The surface this binder covers on its target, the putative oocyte-secreted protein 1 homolog of placental mammals, is a patch of strands and adjoining loops. It is rich in aromatic side chains, with polar and charged groups among them. The binder is a 64-residue miniprotein of three helices.

Target sequence: MKTILGFKGLFYLHSLIWTCAGDWSAIQVHCTQFWFFARIKPTIFYNLYVNPDEVFLGDGCHVTHVLPNVYYEFFYHPHDCGIVTQPLQEVLLLKTKIRYISRDSTVRSEMPLSCVVHKQKCQ

Starting binder: NLSLEEFLAEFEYLAQEFQKRGKFLFPVSEQERQENLEFLREFRQRNPEEMERFLERVKEDVNQ

The predicted pose of the binder on its target:
Amino acid sequence: MKTILGFKGLFYLHSLIWTCAGDWSAIQVHCTQFWFFARIKPTIFYNLYVNPDEVFLGDGCHVTHVLPNVYYEFFYHPHDCGIVTQPLQEVLLLKTKIRYISRDSTVRSEMPLSCVVHKQKCQ
Amino acid sequence: NLSLEEFLAEFEYLAQEFQKRGKFLFPVSEQERQENLEFLREFRQRNPEEMERFLERVKEDVNQ
């Protein structure tokens, strides 16, 4: 019973931090001053299963790779795709979005993304 | 085609040149540096031609 309660606790924490960026199983983001990386599942938008030619980074950058486990990857330079670079006191903030543009309908959706490049990390 | 070790060394050389030329480069911790290198190692295994384009873009950043 304690193990089952532990799973429920973990599930609630995951649900409580859900945002437009989704959970870890839907999106991963990694960046430096030299790259912006995102990996998404086709189910990132609720009630949709997107094809790789229906999803874009920023201004219209295509999926760069489709993985066998059905992940879509974007790997681009921070000055590409209309990614906004905002220098702050201790970090570089990269801001962009994932865009869905349906081929078969007028359905469109966006999910904002951000990634922080730390100037200094843990002491 | 560069070997994995040559690829990582070339990237580190270019990052140093970027900083030396007065271009902006945030200092990173040793742990973050190693995490970034491991990311590049893993991504290169899956996408070797993309990593060649990546290095060319970093060279452009250094020279601009």
């Amino acid at each position: 019973m304690k193990t089952i309660l532990g799973f429920k606790g973990l599930f609630y924490l995951h649900s409580l931090i859900w945002t437009c960026a989704g959970d870890w199983s839907a999106i991963q983001v990694h960046c430096t001053q030299f790259w912006f990386f995102a990996r998404i599942k086709p189910t990132i938008f609720y009630n949709l299963y997107v094809n790789p030619d229906e999803v874009f980074l920023g201004d219209g950058c295509h999926v760069t790779h489709v993985l066998p486990n059905v992940y879509y990857e974007f790997f681009y330079h921070p000055h590409d795709c209309g990614i906004v670079t905002q220098p702050l006191q201790e970090v570089l903030l990269l801001k962009t979005k994932i865009r869905y543009i349906s081929r078969d309908s007028t359905v469109r959706s966006e999910m904002p993304l951000s990634c922080v490049v730390h100037k200094q990390k843990c002491q | 085609n560069l070997s994995l070790e040559e690829f990582l060394a070339e990237f580190e050389y270019l990052a140093q040149e970027f900083q030396k030329r007065g271009k902006f480069l945030f200092p990173v911790s040793e742990q973050e540096r190693q995490e970034n290198l491991e990311f590049l190692r893993e991504f290169r295994q899956r996408n070797p031609e993309e990593m060649e384009r990546f290095l060319e873009r970093v060279k452009e950043d250094v020279n601009q």

All structures here are predicted, and every change in binding is a computed estimate rather than a measurement. Each round mutates the baseline, meaning the best design so far.

What happens when the starting binder receives Arg46→Ser/Asp61→Phe, in helices 2 and 3?

Result: The variant is a much poorer predicted binder. In the baseline, Arg46 forms a salt bridge with target Glu73, and Asp61 hydrogen-bonds to target His77. Neither replacement offers the same chemistry, but the variant cannot be placed reliably on the target, so its contacts are unknown.

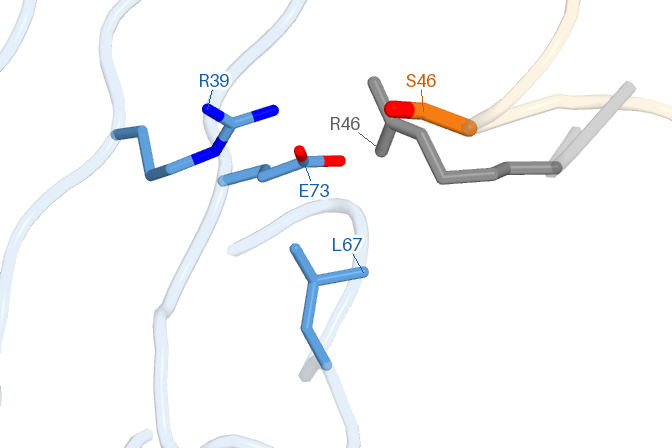
Arg46→Ser is overlaid on the earlier pose, with the old side chain gray, the new one orange, and target Arg39, Leu67 and Glu73 blue. Each close-up shows one of several predicted models, with close polar atoms joined by dashes; the text follows the consensus of the predictions, so the two can differ.

How does the binder fare with Ala15→Met/Phe24→Leu, in helix 1 and the following loop?

Result: It is a better predicted binder and becomes the baseline. Met15 touches target Phe34, as alanine did, while position 24 trades a backbone hydrogen bond to target Gln33 for contact with the same ring. Binder Lys23 and Leu25 now bond to Gln33. A snugger nonpolar fit around Phe34 may explain the gain, though neither mutation is tested alone.

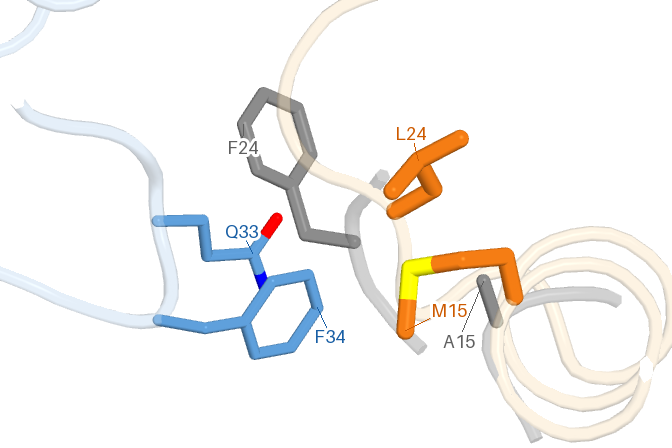
Ala15→Met/Phe24→Leu appears beside target Gln33 and Phe34, with the old binder laid onto the new pose.

What comes of Met51→Ile/Arg57→His, both in helix 3?

Result: This pair gives a far poorer predicted binder, with no dependable placement on the target. Baseline Met51 rests against target Phe75, and Arg57 hydrogen-bonds to target His77 and pairs with target Asp80. Shorter, mostly neutral histidine is unlikely to keep that salt bridge, and branched isoleucine may also fit less well.

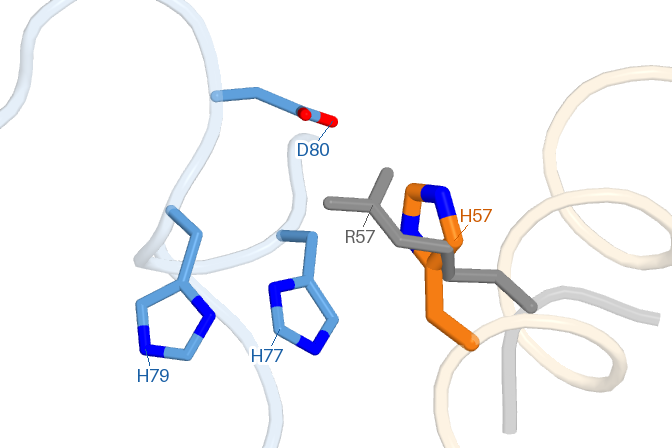
Arg57→His is shown with target His77, His79 and Asp80.

What if Phe39→Ile/Phe54→Trp shrinks a side chain in helix 2 and enlarges one in helix 3?

Result: Predicted binding is about the same, and the baseline stays. Ile39 keeps target His30 and Trp35 but loses Phe37 and Phe75. Trp54 retains target Phe34, Trp35 and Phe75, reaches His77, and hydrogen-bonds to the Phe34 backbone. The gains and losses may cancel.

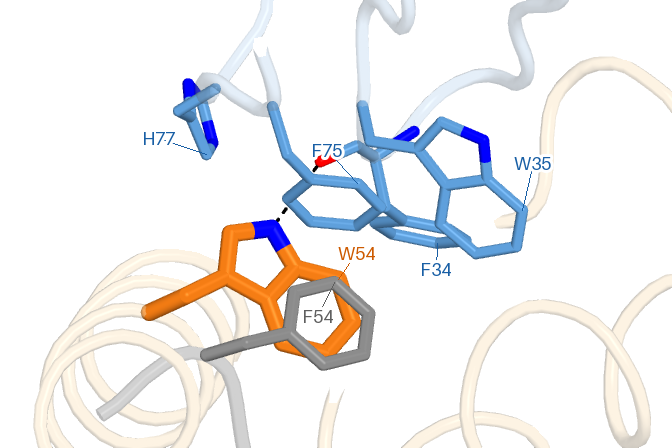
Phe54→Trp is drawn among target Phe34, Trp35, Phe75 and His77.

What does Ser29→Asp do in the loop between helices 1 and 2?

Result: The variant is a comparable predicted binder and is not kept. Ser29 only grazes target Lys119, and aspartate makes no lasting target contact. Placing a negative charge near a lysine does not ensure a salt bridge.

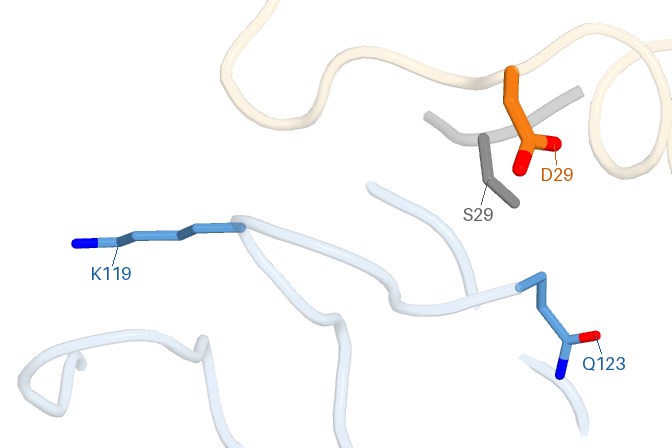
Ser29→Asp is shown with target Lys119 and Gln123.

How does Leu14→Phe/Asn47→Asp, in helix 1 and the loop after helix 2, compare?

Result: It makes a poorer predicted binder. Position 14 has no stable target contact in either form. Asp47 keeps the hydrogen bond that asparagine makes to target His65 but no longer lies against that residue, and binder Phe18 loses target Phe34. Either loss could contribute.

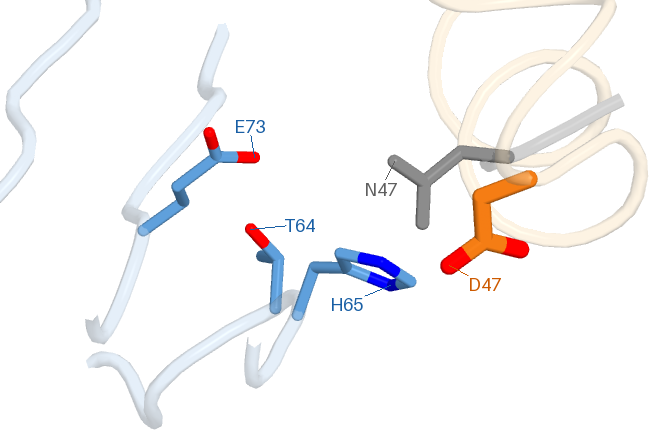
Asn47→Asp appears with target Thr64, His65 and Glu73.

What follows from Phe26→Lys/Arg57→His, in the first loop and helix 3?

Result: A much poorer predicted binder emerges. Phe26 nestles against target Glu90, Val91, Leu92 and Val117, whereas lysine leaves this largely nonpolar patch for target His118 and Gln120. His57 still touches target His77 but lacks the hydrogen bond to it and the salt bridge to target Asp80. Both mutations plausibly carry a cost.

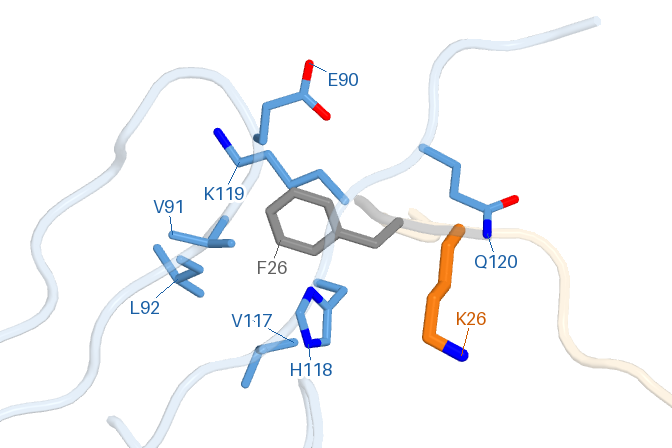
Phe26→Lys is shown with target Glu90, Val91, Leu92, Val117, His118 and Gln120.

What happens when Phe18→Met/Phe39→Leu replaces aromatic rings in helices 1 and 2?

Result: The design is a better predicted binder, and both mutations join the baseline. Met18 keeps the contact with target Phe34. Leu39 stays on target Trp35 and meets target Phe11, giving up His30, Phe37 and Phe75. Elsewhere, the binder's own Phe11 regains target Phe34, and binder Leu25 reaches target Leu92. The slimmer side chains may let their neighbours settle, though their separate effects are unknown.

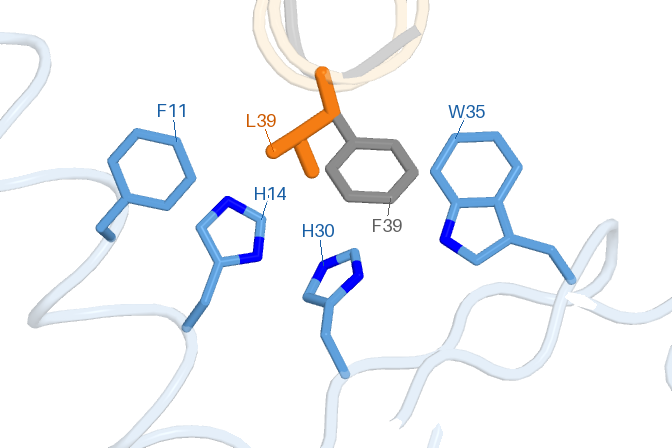
Phe39→Leu is drawn with target Phe11, His14, His30 and Trp35, the old binder overlaid on the new pose.

What is the effect of Arg46→Ile alone, in helix 2?

Result: This is a far poorer predicted binder. Isoleucine touches target His65 and removes a positive charge from beside target Arg39, but it forfeits the salt bridge to target Glu73. That bridge appears to be worth more than the relief from repulsion.

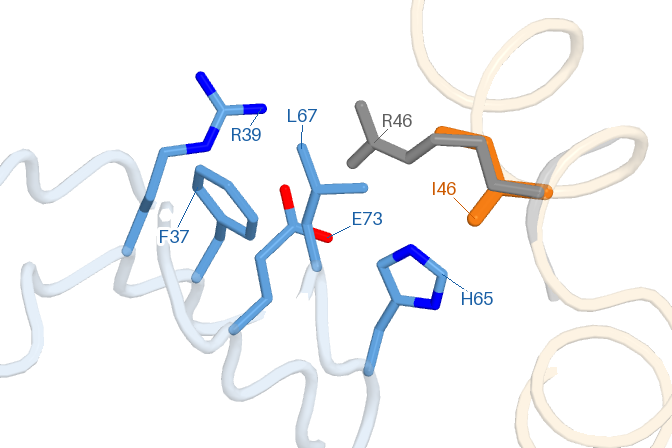
Arg46→Ile appears with target Arg39, His65 and Glu73.

Where does Glu38→Val/Phe54→Ile, in helices 2 and 3, leave the design?

Result: It becomes a much poorer predicted binder. Neither residue at position 38 holds a target contact. Ile54 keeps target Phe75 and touches Tyr76, but loses Phe34 and Trp35. Since tryptophan is tolerated here, a broad ring may be needed to span these aromatics, although an effect of Val38 cannot be excluded.

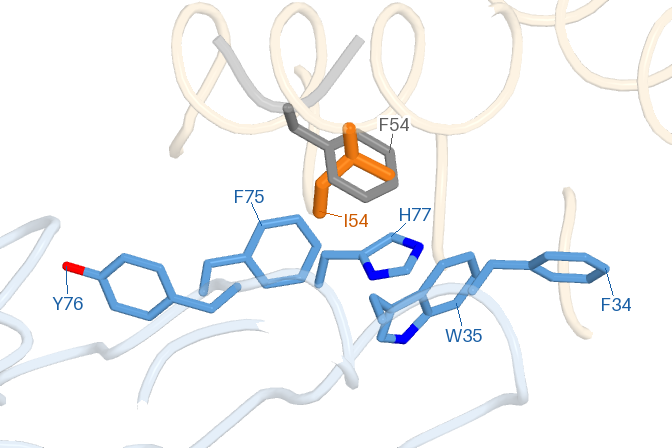
Phe54→Ile is shown among target Phe34, Trp35, Phe75 and Tyr76.

What about Met18→Phe/Phe43→His, in helices 1 and 2?

Result: The pair yields a poorer predicted binder. Position 18 still meets target Phe34, and position 43 still meets target Phe37 and Phe75, so the contacts do not explain the decline.

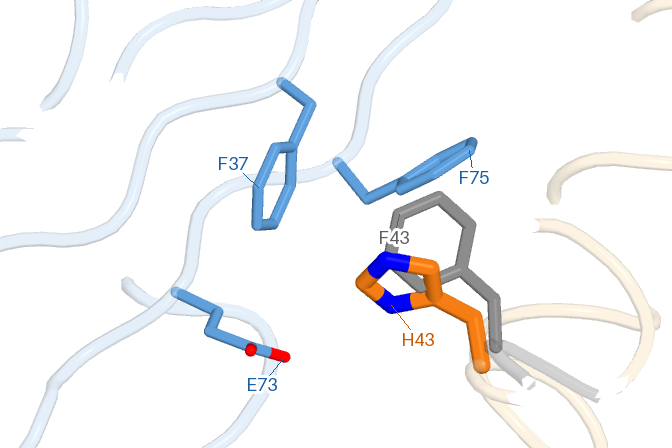
Phe43→His is drawn with target Phe37, Glu73 and Phe75.

How does the design respond to Phe26→Tyr/Phe43→Arg, in the first loop and helix 2?

Result: Predicted binding is essentially unchanged, so the baseline stands. Tyr26 keeps the backbone hydrogen bond to target Gln33 but shifts from target Val91 and Leu92 toward His118 and Lys119. Arg43 preserves contact with target Phe37 and Phe75 and adds a salt bridge to Glu73, while binder Asp61 loses its hydrogen bond to target His77. Arginine's long side chain can apparently stand in for a ring here.

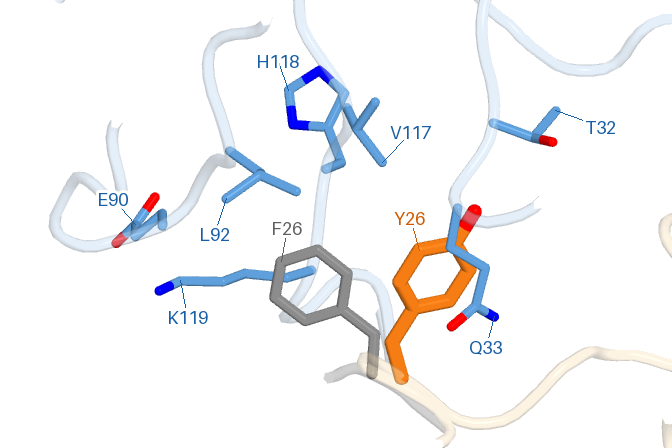
Phe26→Tyr appears with target Gln33, Leu92, Val117, His118 and Lys119.

What does Leu25→Gln change in the first loop?

Result: The mutant is a far poorer predicted binder. The backbone hydrogen bond to target Gln33 survives, but contact with target Leu92 goes, and binder Phe11 and Val28 lose target Phe34. A polar amide probably cannot replace the leucine-to-leucine packing that helps seat this loop.

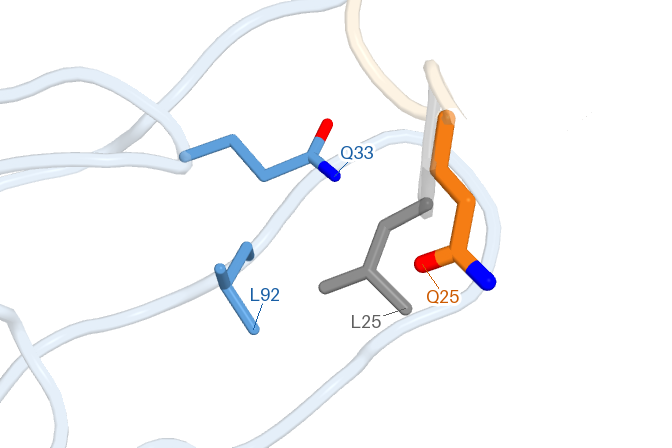
Leu25→Gln is shown beside target Gln33 and Leu92.

What happens with Glu35→Trp in the binder's helix 2?

Result: It produces a much poorer predicted binder. Glutamate lies against target Leu10, whereas the new ring meets target Thr19, and binder Leu40 loses contact with the target's own Trp35. The added bulk may disturb how the helix sits, though the contacts give no clear cause.

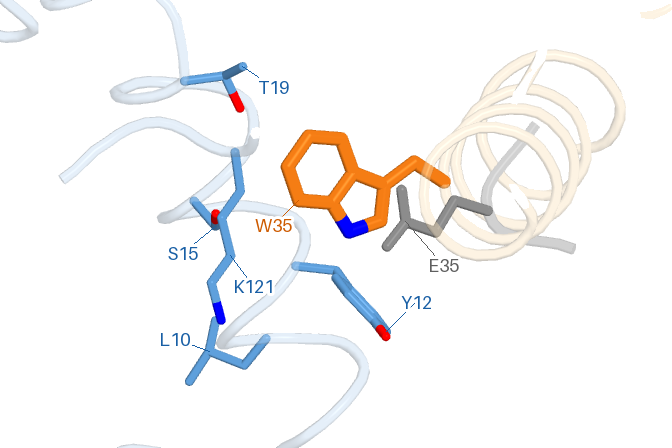
Glu35→Trp is drawn with target Leu10, Tyr12, Ser15 and Thr19.

How does Pro27→Ile, in the first loop, turn out?

Result: The variant is a far poorer predicted binder. Proline only brushes target Lys119, and isoleucine makes similarly faint contacts. Next door, however, binder Leu25 loses target Leu92, and binder Phe26 loses its backbone hydrogen bond to target Gln33. Proline's restricted backbone may hold these neighbours in position.

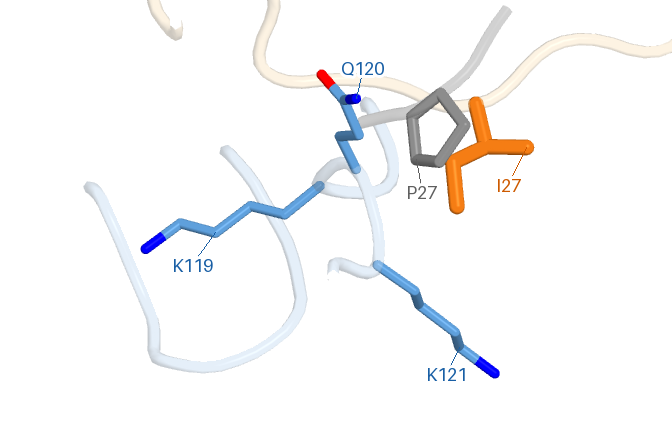
Pro27→Ile appears with target Lys119, Gln120 and Lys121, the old binder laid onto the new pose.

What comes of Val28→Ile/Arg46→Lys, in the first loop and helix 2?

Result: Together they make a poorer predicted binder. Ile28 keeps valine's contact with target Phe34. Lys46 retains the salt bridge to target Glu73, remains near target Arg39 and adds contact with target His65. No lost contact explains the drop, which could reflect lysine's different geometry or the extra bulk at position 28.

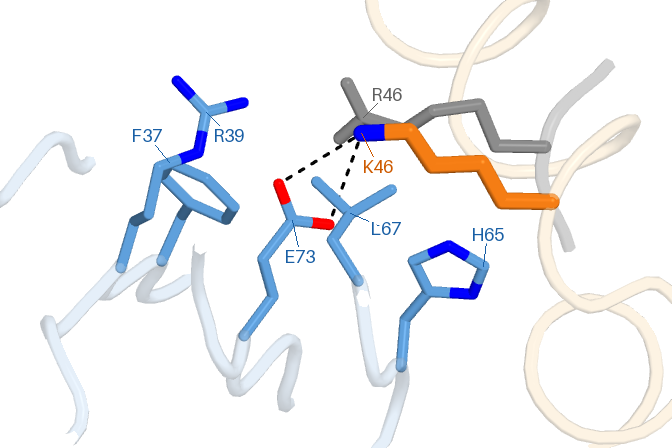
Arg46→Lys is shown with target Arg39, His65 and Glu73.

What is the effect of Arg41→Met/Glu42→Asp, side by side in helix 2?

Result: This design is a much poorer predicted binder. Arg41 has no persistent target contact, Glu42 only skims target Phe11, and neither replacement engages the target. Yet binder Phe43 loses target Phe37, and binder Phe54 loses target Phe34. The effect may be indirect, perhaps because aspartate favors helices less than glutamate does.

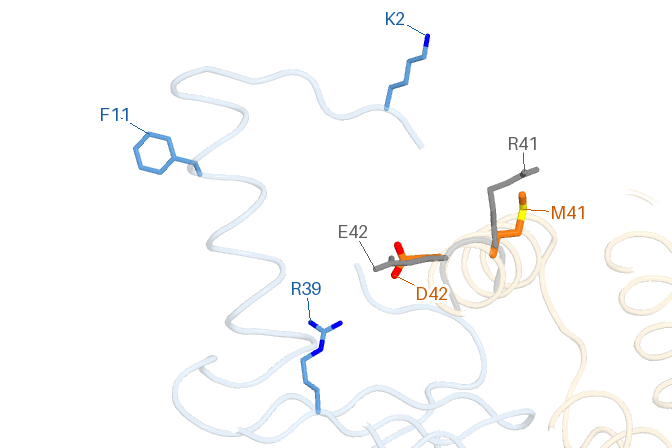
Arg41→Met/Glu42→Asp is drawn with target Lys2, Phe11 and Arg39.

What does Glu50→His do in helix 3?

Result: It gives a much better predicted binder and becomes the baseline. Histidine keeps glutamate's contact with target Thr64, adds contact with target Tyr76, and hydrogen-bonds to the backbone of target Phe75. A ring that can both pack and hydrogen-bond seems well suited to this stretch of strand.

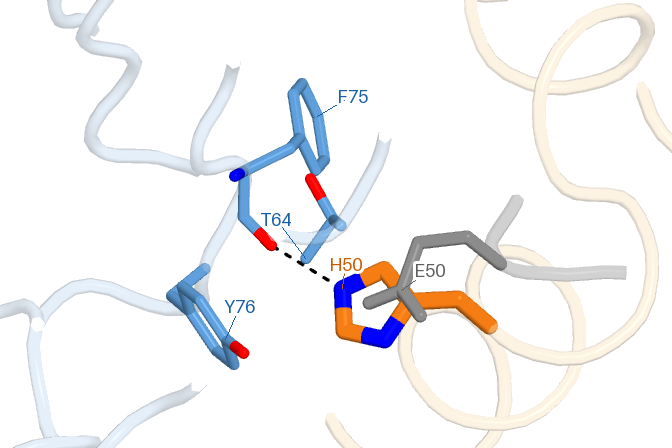
Glu50→His appears beside target Thr64, Phe75 and Tyr76.

The best design of the series carries Ala15→Met/Phe18→Met/Phe24→Leu/Phe39→Leu/Glu50→His. It is a far better predicted binder than the start, and its interface is modelled with confidence.

Final binder: NLSLEEFLAEFEYLMQEMQKRGKLLFPVSEQERQENLELLREFRQRNPEHMERFLERVKEDVNQ

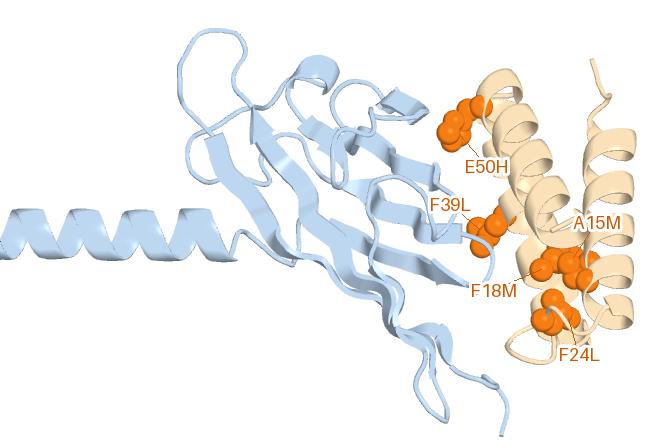
The whole final complex shows the target in pale blue and the binder in pale orange, with side chains that differ from the start as orange spheres.

Against this target, the predictions favor a nonpolar cradle for target Phe34, built from binder Phe11, Met15, Met18, Leu24 and Val28. They also favor a large aromatic at binder position 54, spanning target Phe34, Trp35 and Phe75, with binder Leu40, Phe43 and Met51 covering more of the aromatic patch. Position 39 needs no ring. In the binder's first loop, the preferred arrangement is a nonpolar Leu25, an aromatic at 26 and proline at 27, with backbone hydrogen bonds to target Gln33 and packing against target Leu92.

Among the polar contacts, the predictions favor binder Arg46 opposite target Glu73, Arg57 opposite target Asp80, Asp61 at target His77, and His50 against target Tyr76 and the Phe75 backbone. They argue against removing those salt bridges, making position 25 polar, replacing Pro27 or putting tryptophan at binder position 35. Paired mutations also caution against lysine at 26, isoleucine at 54, and assuming that residues with little target contact, such as binder Arg41 and Glu42, are free to change.